User: The target is a WG repeat-containing protein from the Terrabacteria group, possibly a single domain of it.

Target sequence: MVTMLFTFNEKGLIDTVYTDSRGRIVDDKIVPTPWQGRFWNYAEHSGMLVPLDGEVAWLLPDSIKPYWRGHITKIDYEFAQ

Starting antibody Fv: VH: QVQLVQSGAEVKKPGSSVKVSCKASGGSVRYIIISWVRQAPGQGLEWMGWIMAFARLTNYAQKFQGRVIITADESSNTAYMELNSLKSEDTAVYYCAKIRLNYSSGSSYFQSINFNIWGQGTMVTVSS VL: DIVLTQTPLSLPVSLGDQASISCRSSQSLLDSNGNSYLHWYLQKPGQSPKLLIYKASNRASGVPDRFSGSGSGTDFTLKISRVEAEDLGVYFCSQNGLFPPGTFGAGTKLELK

Backbone model:
Amino acid sequence: MVTMLFTFNEKGLIDTVYTDSRGRIVDDKIVPTPWQGRFWNYAEHSGMLVPLDGEVAWLLPDSIKPYWRGHITKIDYEFAQ
Amino acid sequence: QVQLVQSGAEVKKPGSSVKVSCKASGGSVRYIIISWVRQAPGQGLEWMGWIMAFARLTNYAQKFQGRVIITADESSNTAYMELNSLKSEDTAVYYCAKIRLNYSSGSSYFQSINFNIWGQGTMVTVSS
Amino acid sequence: DIVLTQTPLSLPVSLGDQASISCRSSQSLLDSNGNSYLHWYLQKPGQSPKLLIYKASNRASGVPDRFSGSGSGTDFTLKISRVEAEDLGVYFCSQNGLFPPGTFGAGTKLELK
Repeated sequence: MVTMLFTFNEKGLIDTVYTDSRGRIVDDKIVPTPWQGRFWNYAEHSGMLVPLDGEVAWLLPDSIKPYWRGHITKIDYEFAQ
Repeated sequence: QVQLVQSGAEVKKPGSSVKVSCKASGGSVRYIIISWVRQAPGQGLEWMGWIMAFARLTNYAQKFQGRVIITADESSNTAYMELNSLKSEDTAVYYCAKIRLNYSSGSSYFQSINFNIWGQGTMVTVSS
Repeated sequence: DIVLTQTPLSLPVSLGDQASISCRSSQSLLDSNGNSYLHWYLQKPGQSPKLLIYKASNRASGVPDRFSGSGSGTDFTLKISRVEAEDLGVYFCSQNGLFPPGTFGAGTKLELK
């Protein structure tokens, strides 16, 4: 069982995500590890609100270790025909 | 190595509030989990709450829910604990402490913790 | 709530004695992998608590090997093979989680006779 916790900003958009168990690859093994993400800077694009900024991290025993932070500068959509 | 240094002693009147600071060095408050624990004179330890600043997530002991506010300021690398509506029984030494997770793979969905680094403590006296 | 009961509450010793402190939990602290999530702290006079033993038997960094922890499930023991002056103070057992809140034992004061 995996527990997920979400928080929402004042506009009701996802602010943060925490899970107590996410697969992390360590020496070719999957090790369940606590994980968290943070998303901000929402912008409207083609009728959808998307977060342009995000950061994700592992919760290691002694510290939170970010492994990705990004900023989206371009969004393209493909529509099914 | 993370170190935690707390603000100085305070004397407060009943009904007032106190805000204790906990400045981190050797690590960022954004990337550690800080807990607050208090100890009344001659008594044991009582957990108050923690903050996970990266996730903007706090958890408070039921006893303090509604009276305690725990925050973190990344620019000053400092965590704060504010306790409102003070009573004489709130006279205690207040500690901040860094949480260490004690997980093992695949077994538990909520993690056991311990407090591996402690601040020096802040005496708060509530006199009536 | 989980209740941790420490005995004795006061333990008078002479330097060089062996000391033994008990902690009993009202509920099992054993997980499905065999780990017992009980921790020990030492608070020397005028100082903050410091982590001594984690997960029943693991010494924290810098803790001398004269300290040993044992036990599993509900019954736990901290032993000091030869008490030194720097070991005097109050010993607390604890069990804590991110969710829900944790508990501490009442403490055992290790003091000179």

What is the site like?

Reply: It spans strands and loops. Target Leu5, Tyr18, Pro34, Leu59, Pro61 and Ile64 offer nonpolar surface, alongside polar Gln36 and charged Arg38, Glu55 and Asp62. The heavy chain makes most of the contacts. Numbering is sequential along each chain, not an antibody scheme. Every structure, gain, loss and neutral result here is computed rather than measured.

User: What happens with heavy-chain M52L and F54K?

Reply: Met52 rests on target Leu59, and Phe54 on target Glu55, Ala57 and Ile64. The pair is predicted to be severely damaging, leaving the starting design as the incumbent, the best so far. No reliable pose emerges. Putting a charge on a partly nonpolar patch may be costly, but neither edit is isolated.

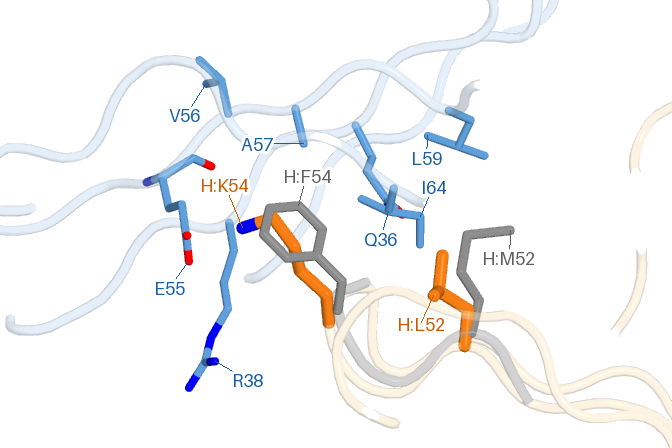
Heavy-chain M52L and F54K are overlaid on the earlier pose near target Ala57, Leu59 and Ile64, with old side chains gray, new ones orange and target residues blue. In every panel, a dashed line is a polar contact in that particular model; only those that persist from model to model count as bonds in the text.

User: And heavy-chain Y103N?

Reply: Tyr103 lies against target Pro34, Leu60 and Pro61. This variant comes out ahead in the prediction and becomes the incumbent. Asparagine only grazes the prolines, while heavy-chain Leu101 gains contact with target Pro34. These contacts do not clearly explain the gain.

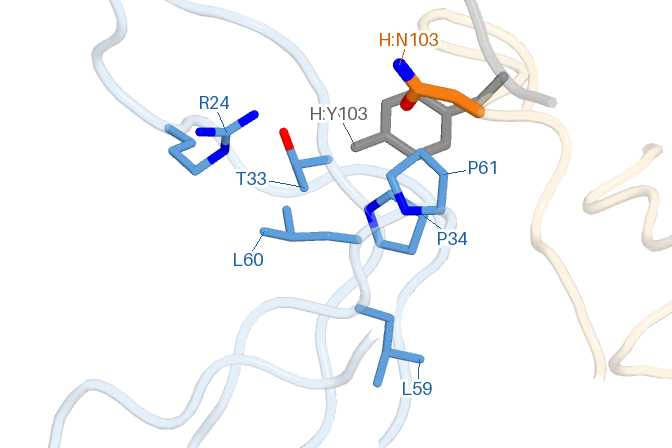
Heavy-chain Y103N is shown with target Pro34, Leu60 and Pro61.

User: What about heavy-chain A55S with light-chain F99W?

Reply: Ala55 touches target Gln36, and Phe99 meets target Leu5 and Tyr18. The modelled interaction gets stronger, and both edits are kept. Ser55 hydrogen-bonds to target Gln36 and makes a backbone hydrogen bond with target Thr16, while Trp99 retains the phenylalanine's partners. Heavy-chain Met52 moves from target Leu59 to Tyr18. The added hydroxyl, the broader ring or both may help.

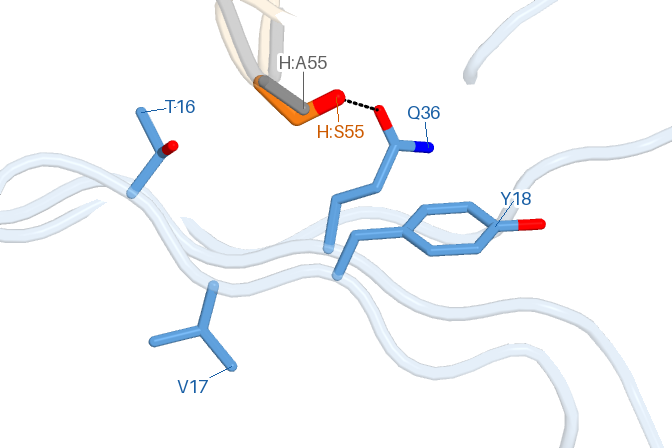
Heavy-chain A55S appears near target Thr16 and Gln36, with the old binder overlaid on the new pose.

User: How do heavy-chain R30G and S108L fare?

Reply: Arg30 leans on target Arg38 and is near target Arg69, all positively charged. Ser108 skims target Met1, Asp20 and Ser21. The variant comes out behind in the prediction and is dropped. Leu108 reaches target Tyr18 and Asp20, but Gly30 makes little contact, and heavy-chain Ala53 and Phe54 lose backbone hydrogen bonds to target Arg38. Those losses may outweigh any relief from repulsion.

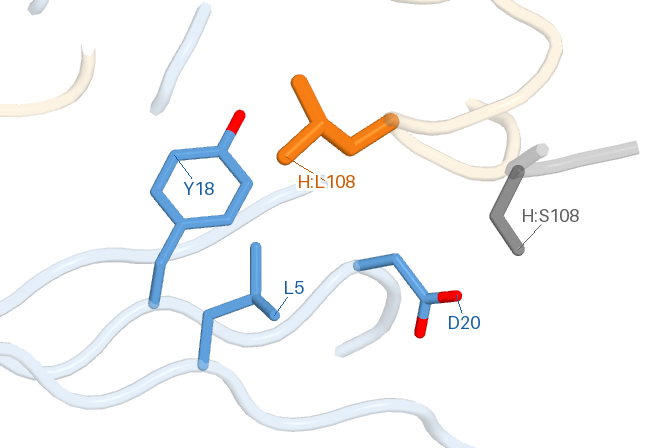
Heavy-chain S108L appears near target Tyr18 and Asp20, with the old binder overlaid on the new pose.

User: What of heavy-chain Y31S, M52N and R56N with light-chain W99V?

Reply: Tyr31 hydrogen-bonds to target Glu55 and Arg69 and lies against Ile64 and Pro66. Met52 touches target Tyr18 and Gln36, Arg56 forms a salt bridge with target Asp15, and Trp99 covers target Leu5 and Tyr18. The modelled interaction gets much weaker, so the incumbent stays. The pose shifts. Ser31 keeps only a backbone bond to target Ile64, Asn52 bonds to target Gln36, and Asn56 and Val99 lack stable partners. Shrinking so many side chains probably removes too much packing.

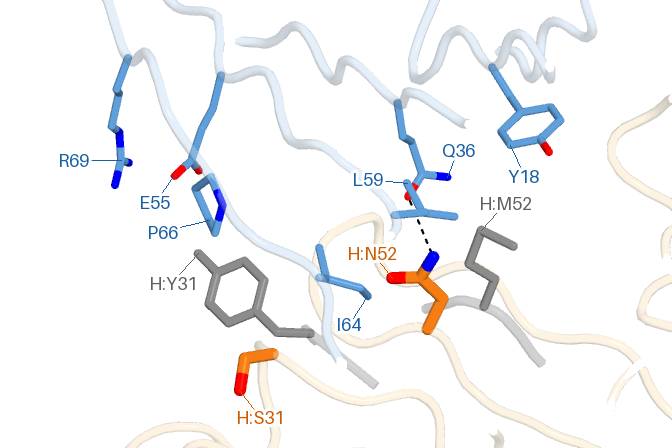
Heavy-chain Y31S and M52N are shown with target Tyr18, Gln36, Glu55 and Ile64.

User: And heavy-chain Q111I?

Reply: Gln111 just brushes target Pro34. The edit is predicted to be tolerated, with no real change, and is not kept. Isoleucine grazes target Tyr18, Asp20 and Pro34, perhaps too lightly to matter here.

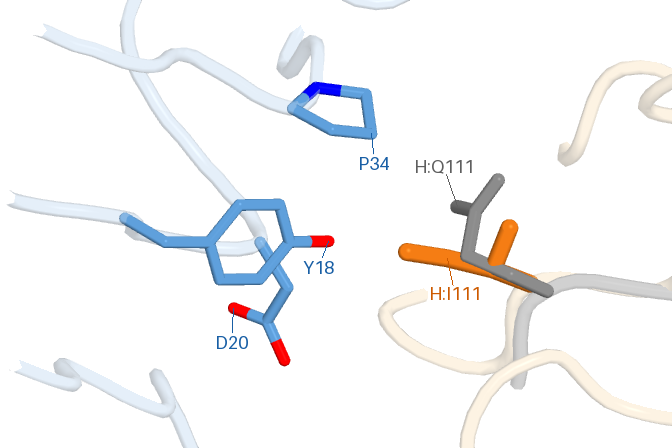
Heavy-chain Q111I is shown with target Tyr18, Asp20 and Pro34.

User: What does heavy-chain N103Y do?

Reply: In the incumbent, Asn103 has no lasting target contact. Restoring tyrosine comes out level in the prediction, so asparagine stays. The ring meets target Pro61, and heavy-chain Phe110 gains target Pro34 and Leu59. Since the opposite edit helps in the starting design, this position's preference seems to depend on its surroundings.

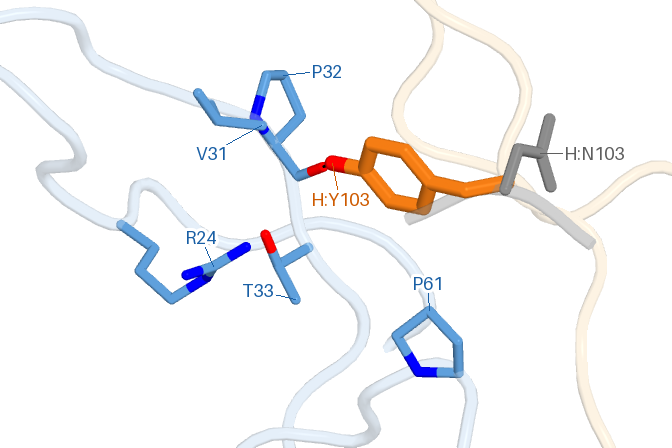
Heavy-chain N103Y is shown with target Pro32, Thr33 and Pro61.

User: How about heavy-chain I33G and L57Y?

Reply: Ile33 sits on target Leu59, and Leu57 on target Tyr18. Together the edits are predicted to be damaging, and they are discarded. The pose moves, and neither new residue holds a contact. Glycine removes nonpolar surface and tyrosine may fit poorly, so either could be responsible.

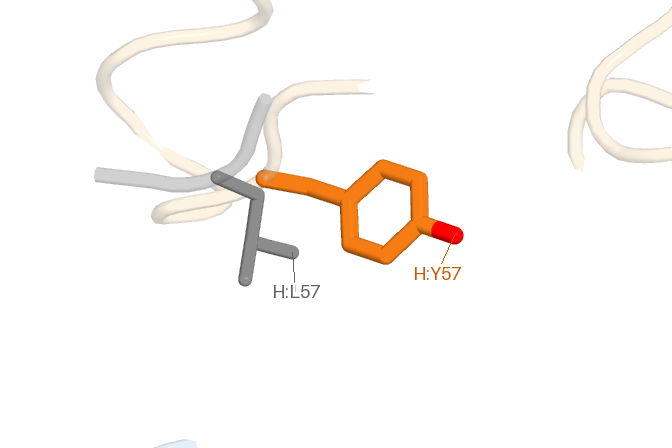
Heavy-chain L57Y appears with the old binder overlaid on the new pose and no target residue close enough to draw.

User: And heavy-chain Y31I, S55A, Q111S and N114R?

Reply: Tyr31 bonds to target Glu55 and Arg69, and Ser55 to target Thr16 and Gln36. Gln111 skims target Pro34, while Asn114 has no stable partner. The variant falls far behind in the prediction and is dropped. In a shifted pose, Ile31 holds only target Ile64, Ala55 loses the serine's bonds, and Ser111 and Arg114 engage nothing steadily. The combined loss of hydrogen bonds may contribute.

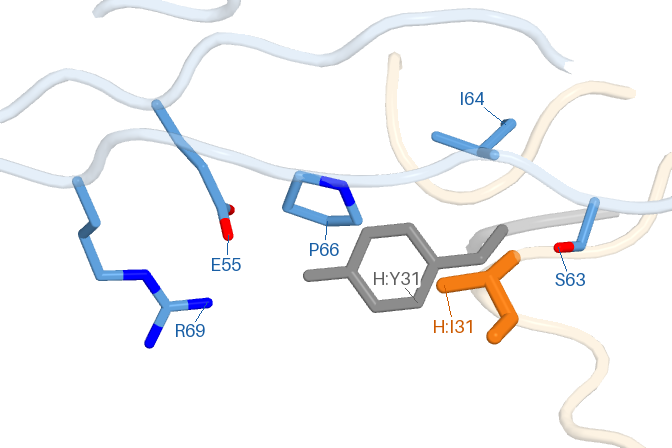
Heavy-chain Y31I is shown with target Glu55, Ile64 and Arg69.

User: What about heavy-chain R100T, L101F and S104W with light-chain W99F?

Reply: Arg100 pairs with target Asp62. Leu101 rests on target Leu59 and Pro61, bonding to the latter's backbone. Ser104 touches that proline too, and Trp99 meets target Leu5 and Tyr18. This set is predicted to be highly damaging and is not kept. The pose is too uncertain to read, though losing a salt bridge while crowding the loop with rings is a plausible cause.

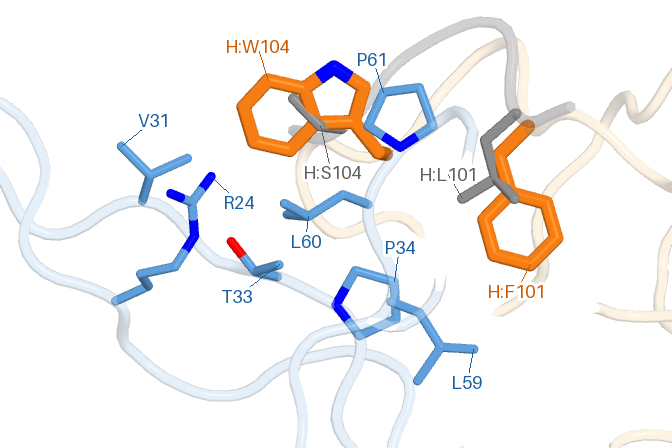
Heavy-chain S104W and L101F are shown with target Pro34, Leu59 and Pro61.

User: And heavy-chain Y109G?

Reply: Tyr109 hardly reaches target Asp20. The modelled interaction is essentially unchanged, and the incumbent stays. Glycine makes a backbone hydrogen bond with that aspartate; the ring seems to contribute little here.

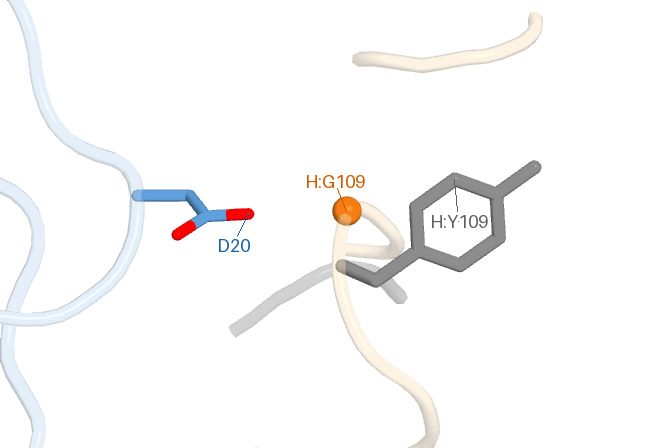
Heavy-chain Y109G is shown beside target Asp20.

User: How do heavy-chain R56I and L101Y fare?

Reply: Arg56 pairs with target Asp15 and touches Thr16, while Leu101 lies on target Leu59 and Pro61. The modelled interaction gets far weaker, so neither is kept. Ile56 meets target Thr16 and Arg38 without the salt bridge. Tyr101 contacts target Leu59, Leu60 and Pro61, but heavy-chain Ile33 and Met52 lose packing. The larger ring may disturb its neighbours, though its effect is not isolated.

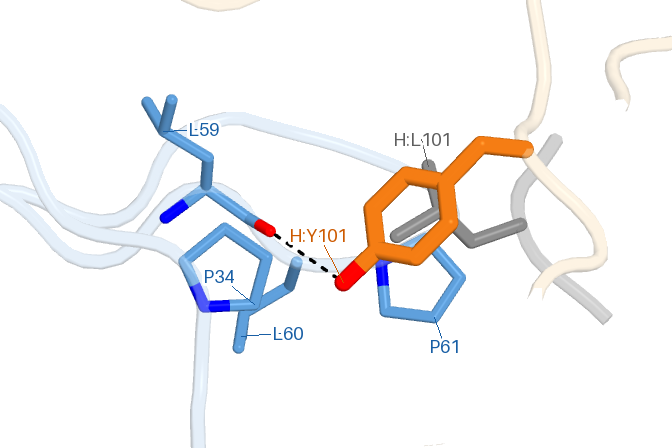
Heavy-chain L101Y is shown with target Leu59, Leu60 and Pro61.

User: What does heavy-chain Y109N do?

Reply: Tyr109 again has only its glancing contact with target Asp20. Asparagine is predicted to be tolerated, without any gain, and is not adopted. It finds no steady partner, which also suggests this side chain is dispensable.

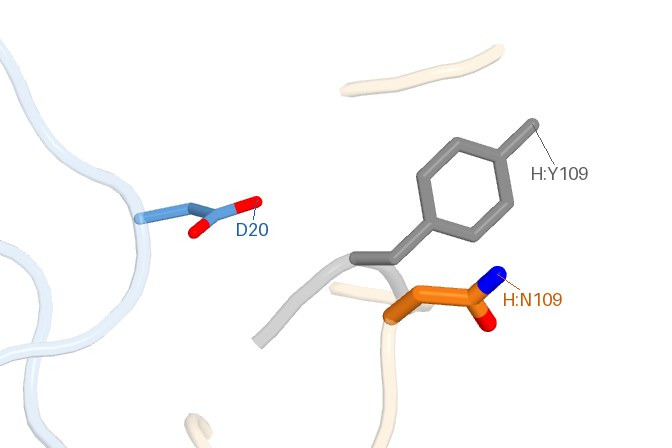
Heavy-chain Y109N is shown beside target Asp20.

User: And heavy-chain R100K?

Reply: Arg100 forms a salt bridge with target Asp62. The prediction is about even, so arginine stays. Lysine preserves the bridge and also touches target Pro61, suggesting that either positive side chain serves.

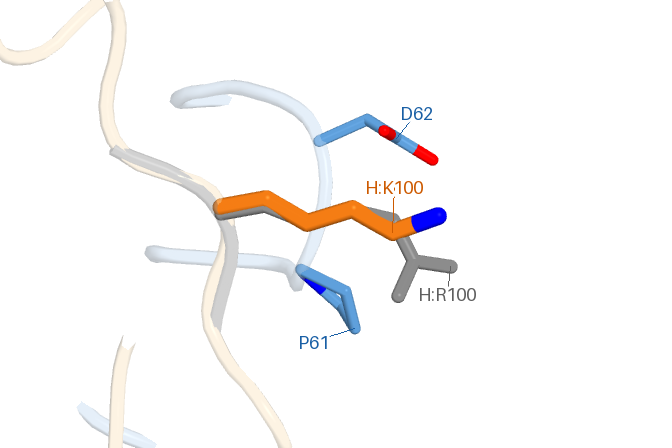
Heavy-chain R100K is shown with target Pro61 and Asp62.

User: What of heavy-chain S55D with light-chain L98V?

Reply: Ser55 bonds to target Thr16 and Gln36, and Leu98 brushes target Tyr18 and Leu59. The pair comes out far behind in the prediction and is dropped. Asp55 keeps those bonds, but Val98 loses touch, and heavy-chain Ile33 and Met52 lose packing. Partly burying a charge, or shortening the leucine, might unsettle the interface.

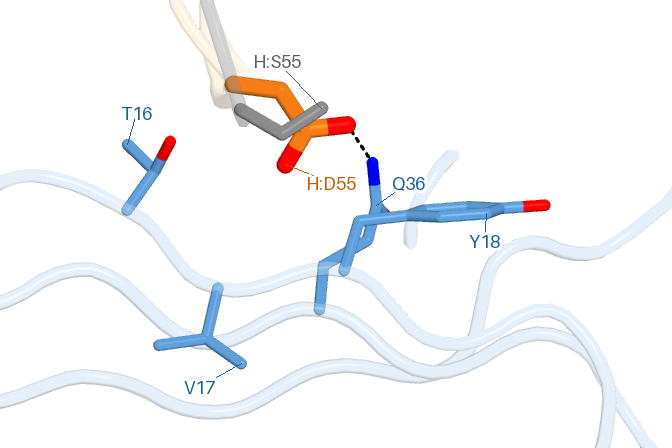
Heavy-chain S55D is shown with target Thr16, Tyr18 and Gln36.

User: How about heavy-chain Y31A, S55N, K98R and Y109R?

Reply: Tyr31 bonds to target Glu55 and Arg69, Ser55 to target Thr16 and Gln36, and Lys98 to the backbone of target Asp62. Tyr109 grazes target Asp20. The combination is predicted to be severely damaging, and the incumbent stands. Without a dependable pose, contacts cannot explain why.

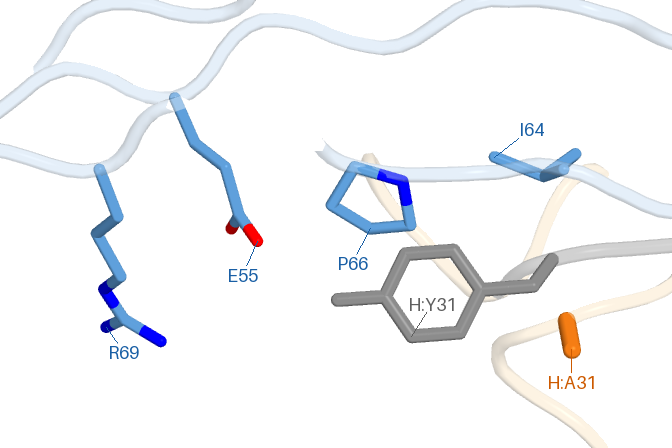
Heavy-chain Y31A is shown with target Glu55, Ile64, Pro66 and Arg69.

User: And heavy-chain Y31R, S55A, L101R and S108R?

Reply: Tyr31 and Ser55 make the bonds just described, Leu101 covers target Leu59 and Pro61, and Ser108 skims the surface around target Asp20. The modelled interaction weakens greatly, so nothing carries forward. Arg31 keeps only the backbone bond to target Ile64, Ala55 touches target Gln36 without bonding, and Arg108 has no stable partner. Arg101 bonds to target Tyr18 but lies among target Pro34, Leu59 and Pro61. Charge on that nonpolar patch and the lost serine bonds are possible causes.

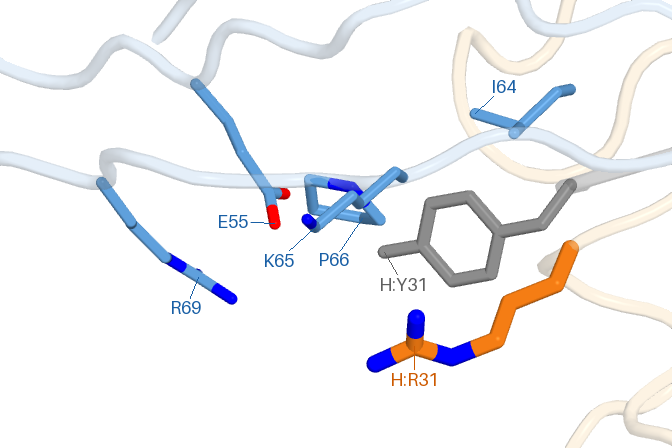
Heavy-chain Y31R is shown with target Glu55, Ile64 and Arg69.

User: What about heavy-chain Y31R, I32M, N103Y and Q111I?

Reply: Tyr31 engages target Glu55, Ile64, Pro66 and Arg69. Ile32 brushes target Asp62 and Ile64, Asn103 has no steady partner, and Gln111 grazes target Pro34. This variant is predicted to be advantageous and becomes the incumbent. Arg31 retains the backbone bond to target Ile64, which Met32 lightly touches. Tyr103 lies against target Pro34 and Pro61 and bonds to the backbone of target Leu59, while Ile111 settles on target Asp20 and Pro34. N103Y and Q111I are each neutral alone, so they may cooperate around that proline, though the other edits could contribute. The tyrosine at heavy-chain position 31 is evidently replaceable in this setting.

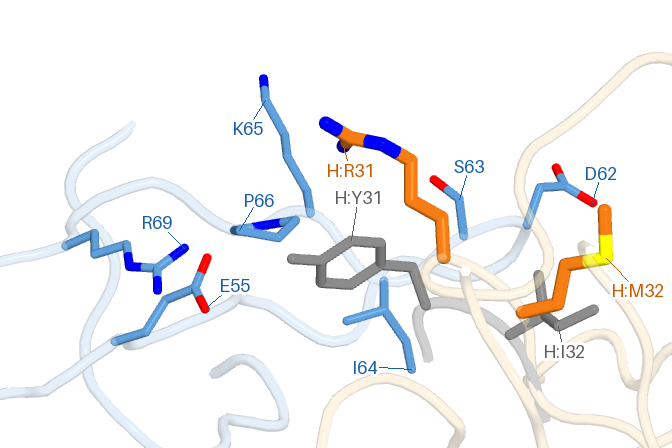
Heavy-chain Y31R and I32M are shown with target Glu55, Asp62, Ile64 and Arg69.

User: Which design is best overall, and what does this target want?

Reply: The best carries heavy-chain Y31R, I32M, A55S and Q111I plus light-chain F99W, with heavy-chain Tyr103 restored. It comes out far ahead of the start in the prediction, and its interface is modelled with moderate confidence.

Its sequence: VH: QVQLVQSGAEVKKPGSSVKVSCKASGGSVRRMIISWVRQAPGQGLEWMGWIMAFSRLTNYAQKFQGRVIITADESSNTAYMELNSLKSEDTAVYYCAKIRLNYSSGSSYFISINFNIWGQGTMVTVSS VL: DIVLTQTPLSLPVSLGDQASISCRSSQSLLDSNGNSYLHWYLQKPGQSPKLLIYKASNRASGVPDRFSGSGSGTDFTLKISRVEAEDLGVYFCSQNGLWPPGTFGAGTKLELK

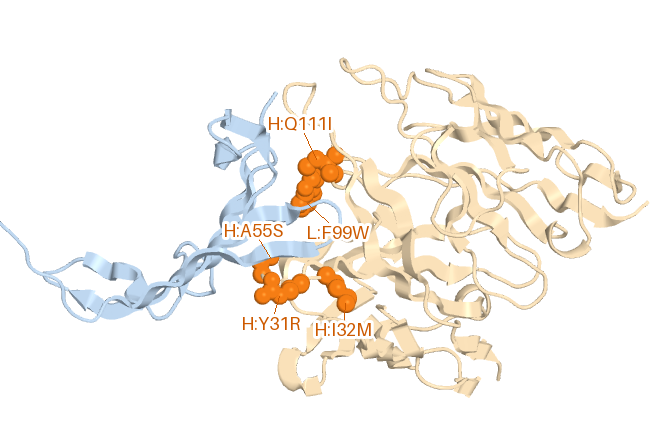
The whole complex shows the target in pale blue and the binder in pale orange, with side chains that differ from the start as orange spheres.

The predictions favor broad nonpolar packing: aromatic heavy-chain Phe54 over target Ala57 and Ile64, heavy-chain Met52 and Leu101 on target Leu59, and light-chain Trp99 against target Leu5 and Tyr18. Aliphatic heavy-chain Ile33 and Leu57 and light-chain Leu98 add support, while heavy-chain Tyr103 and Ile111 meet target Pro34.

For polar contacts, they favor a small hydrogen-bonding serine at heavy-chain 55 facing target Gln36, and arginine or lysine at heavy-chain 100 facing target Asp62. Backbone bonds from heavy-chain 31 and 101 to target Ile64 and Pro61 persist in the best design, and heavy-chain 109 tolerates smaller residues.

They disfavor variants that put charge at heavy-chain 54, 55 or 101, put rings at heavy-chain 57 or 101, or shrink the nonpolar residues at heavy-chain 33 and light-chain 98 or 99. Those warnings all come from combined edits, so the blame for any single position remains uncertain.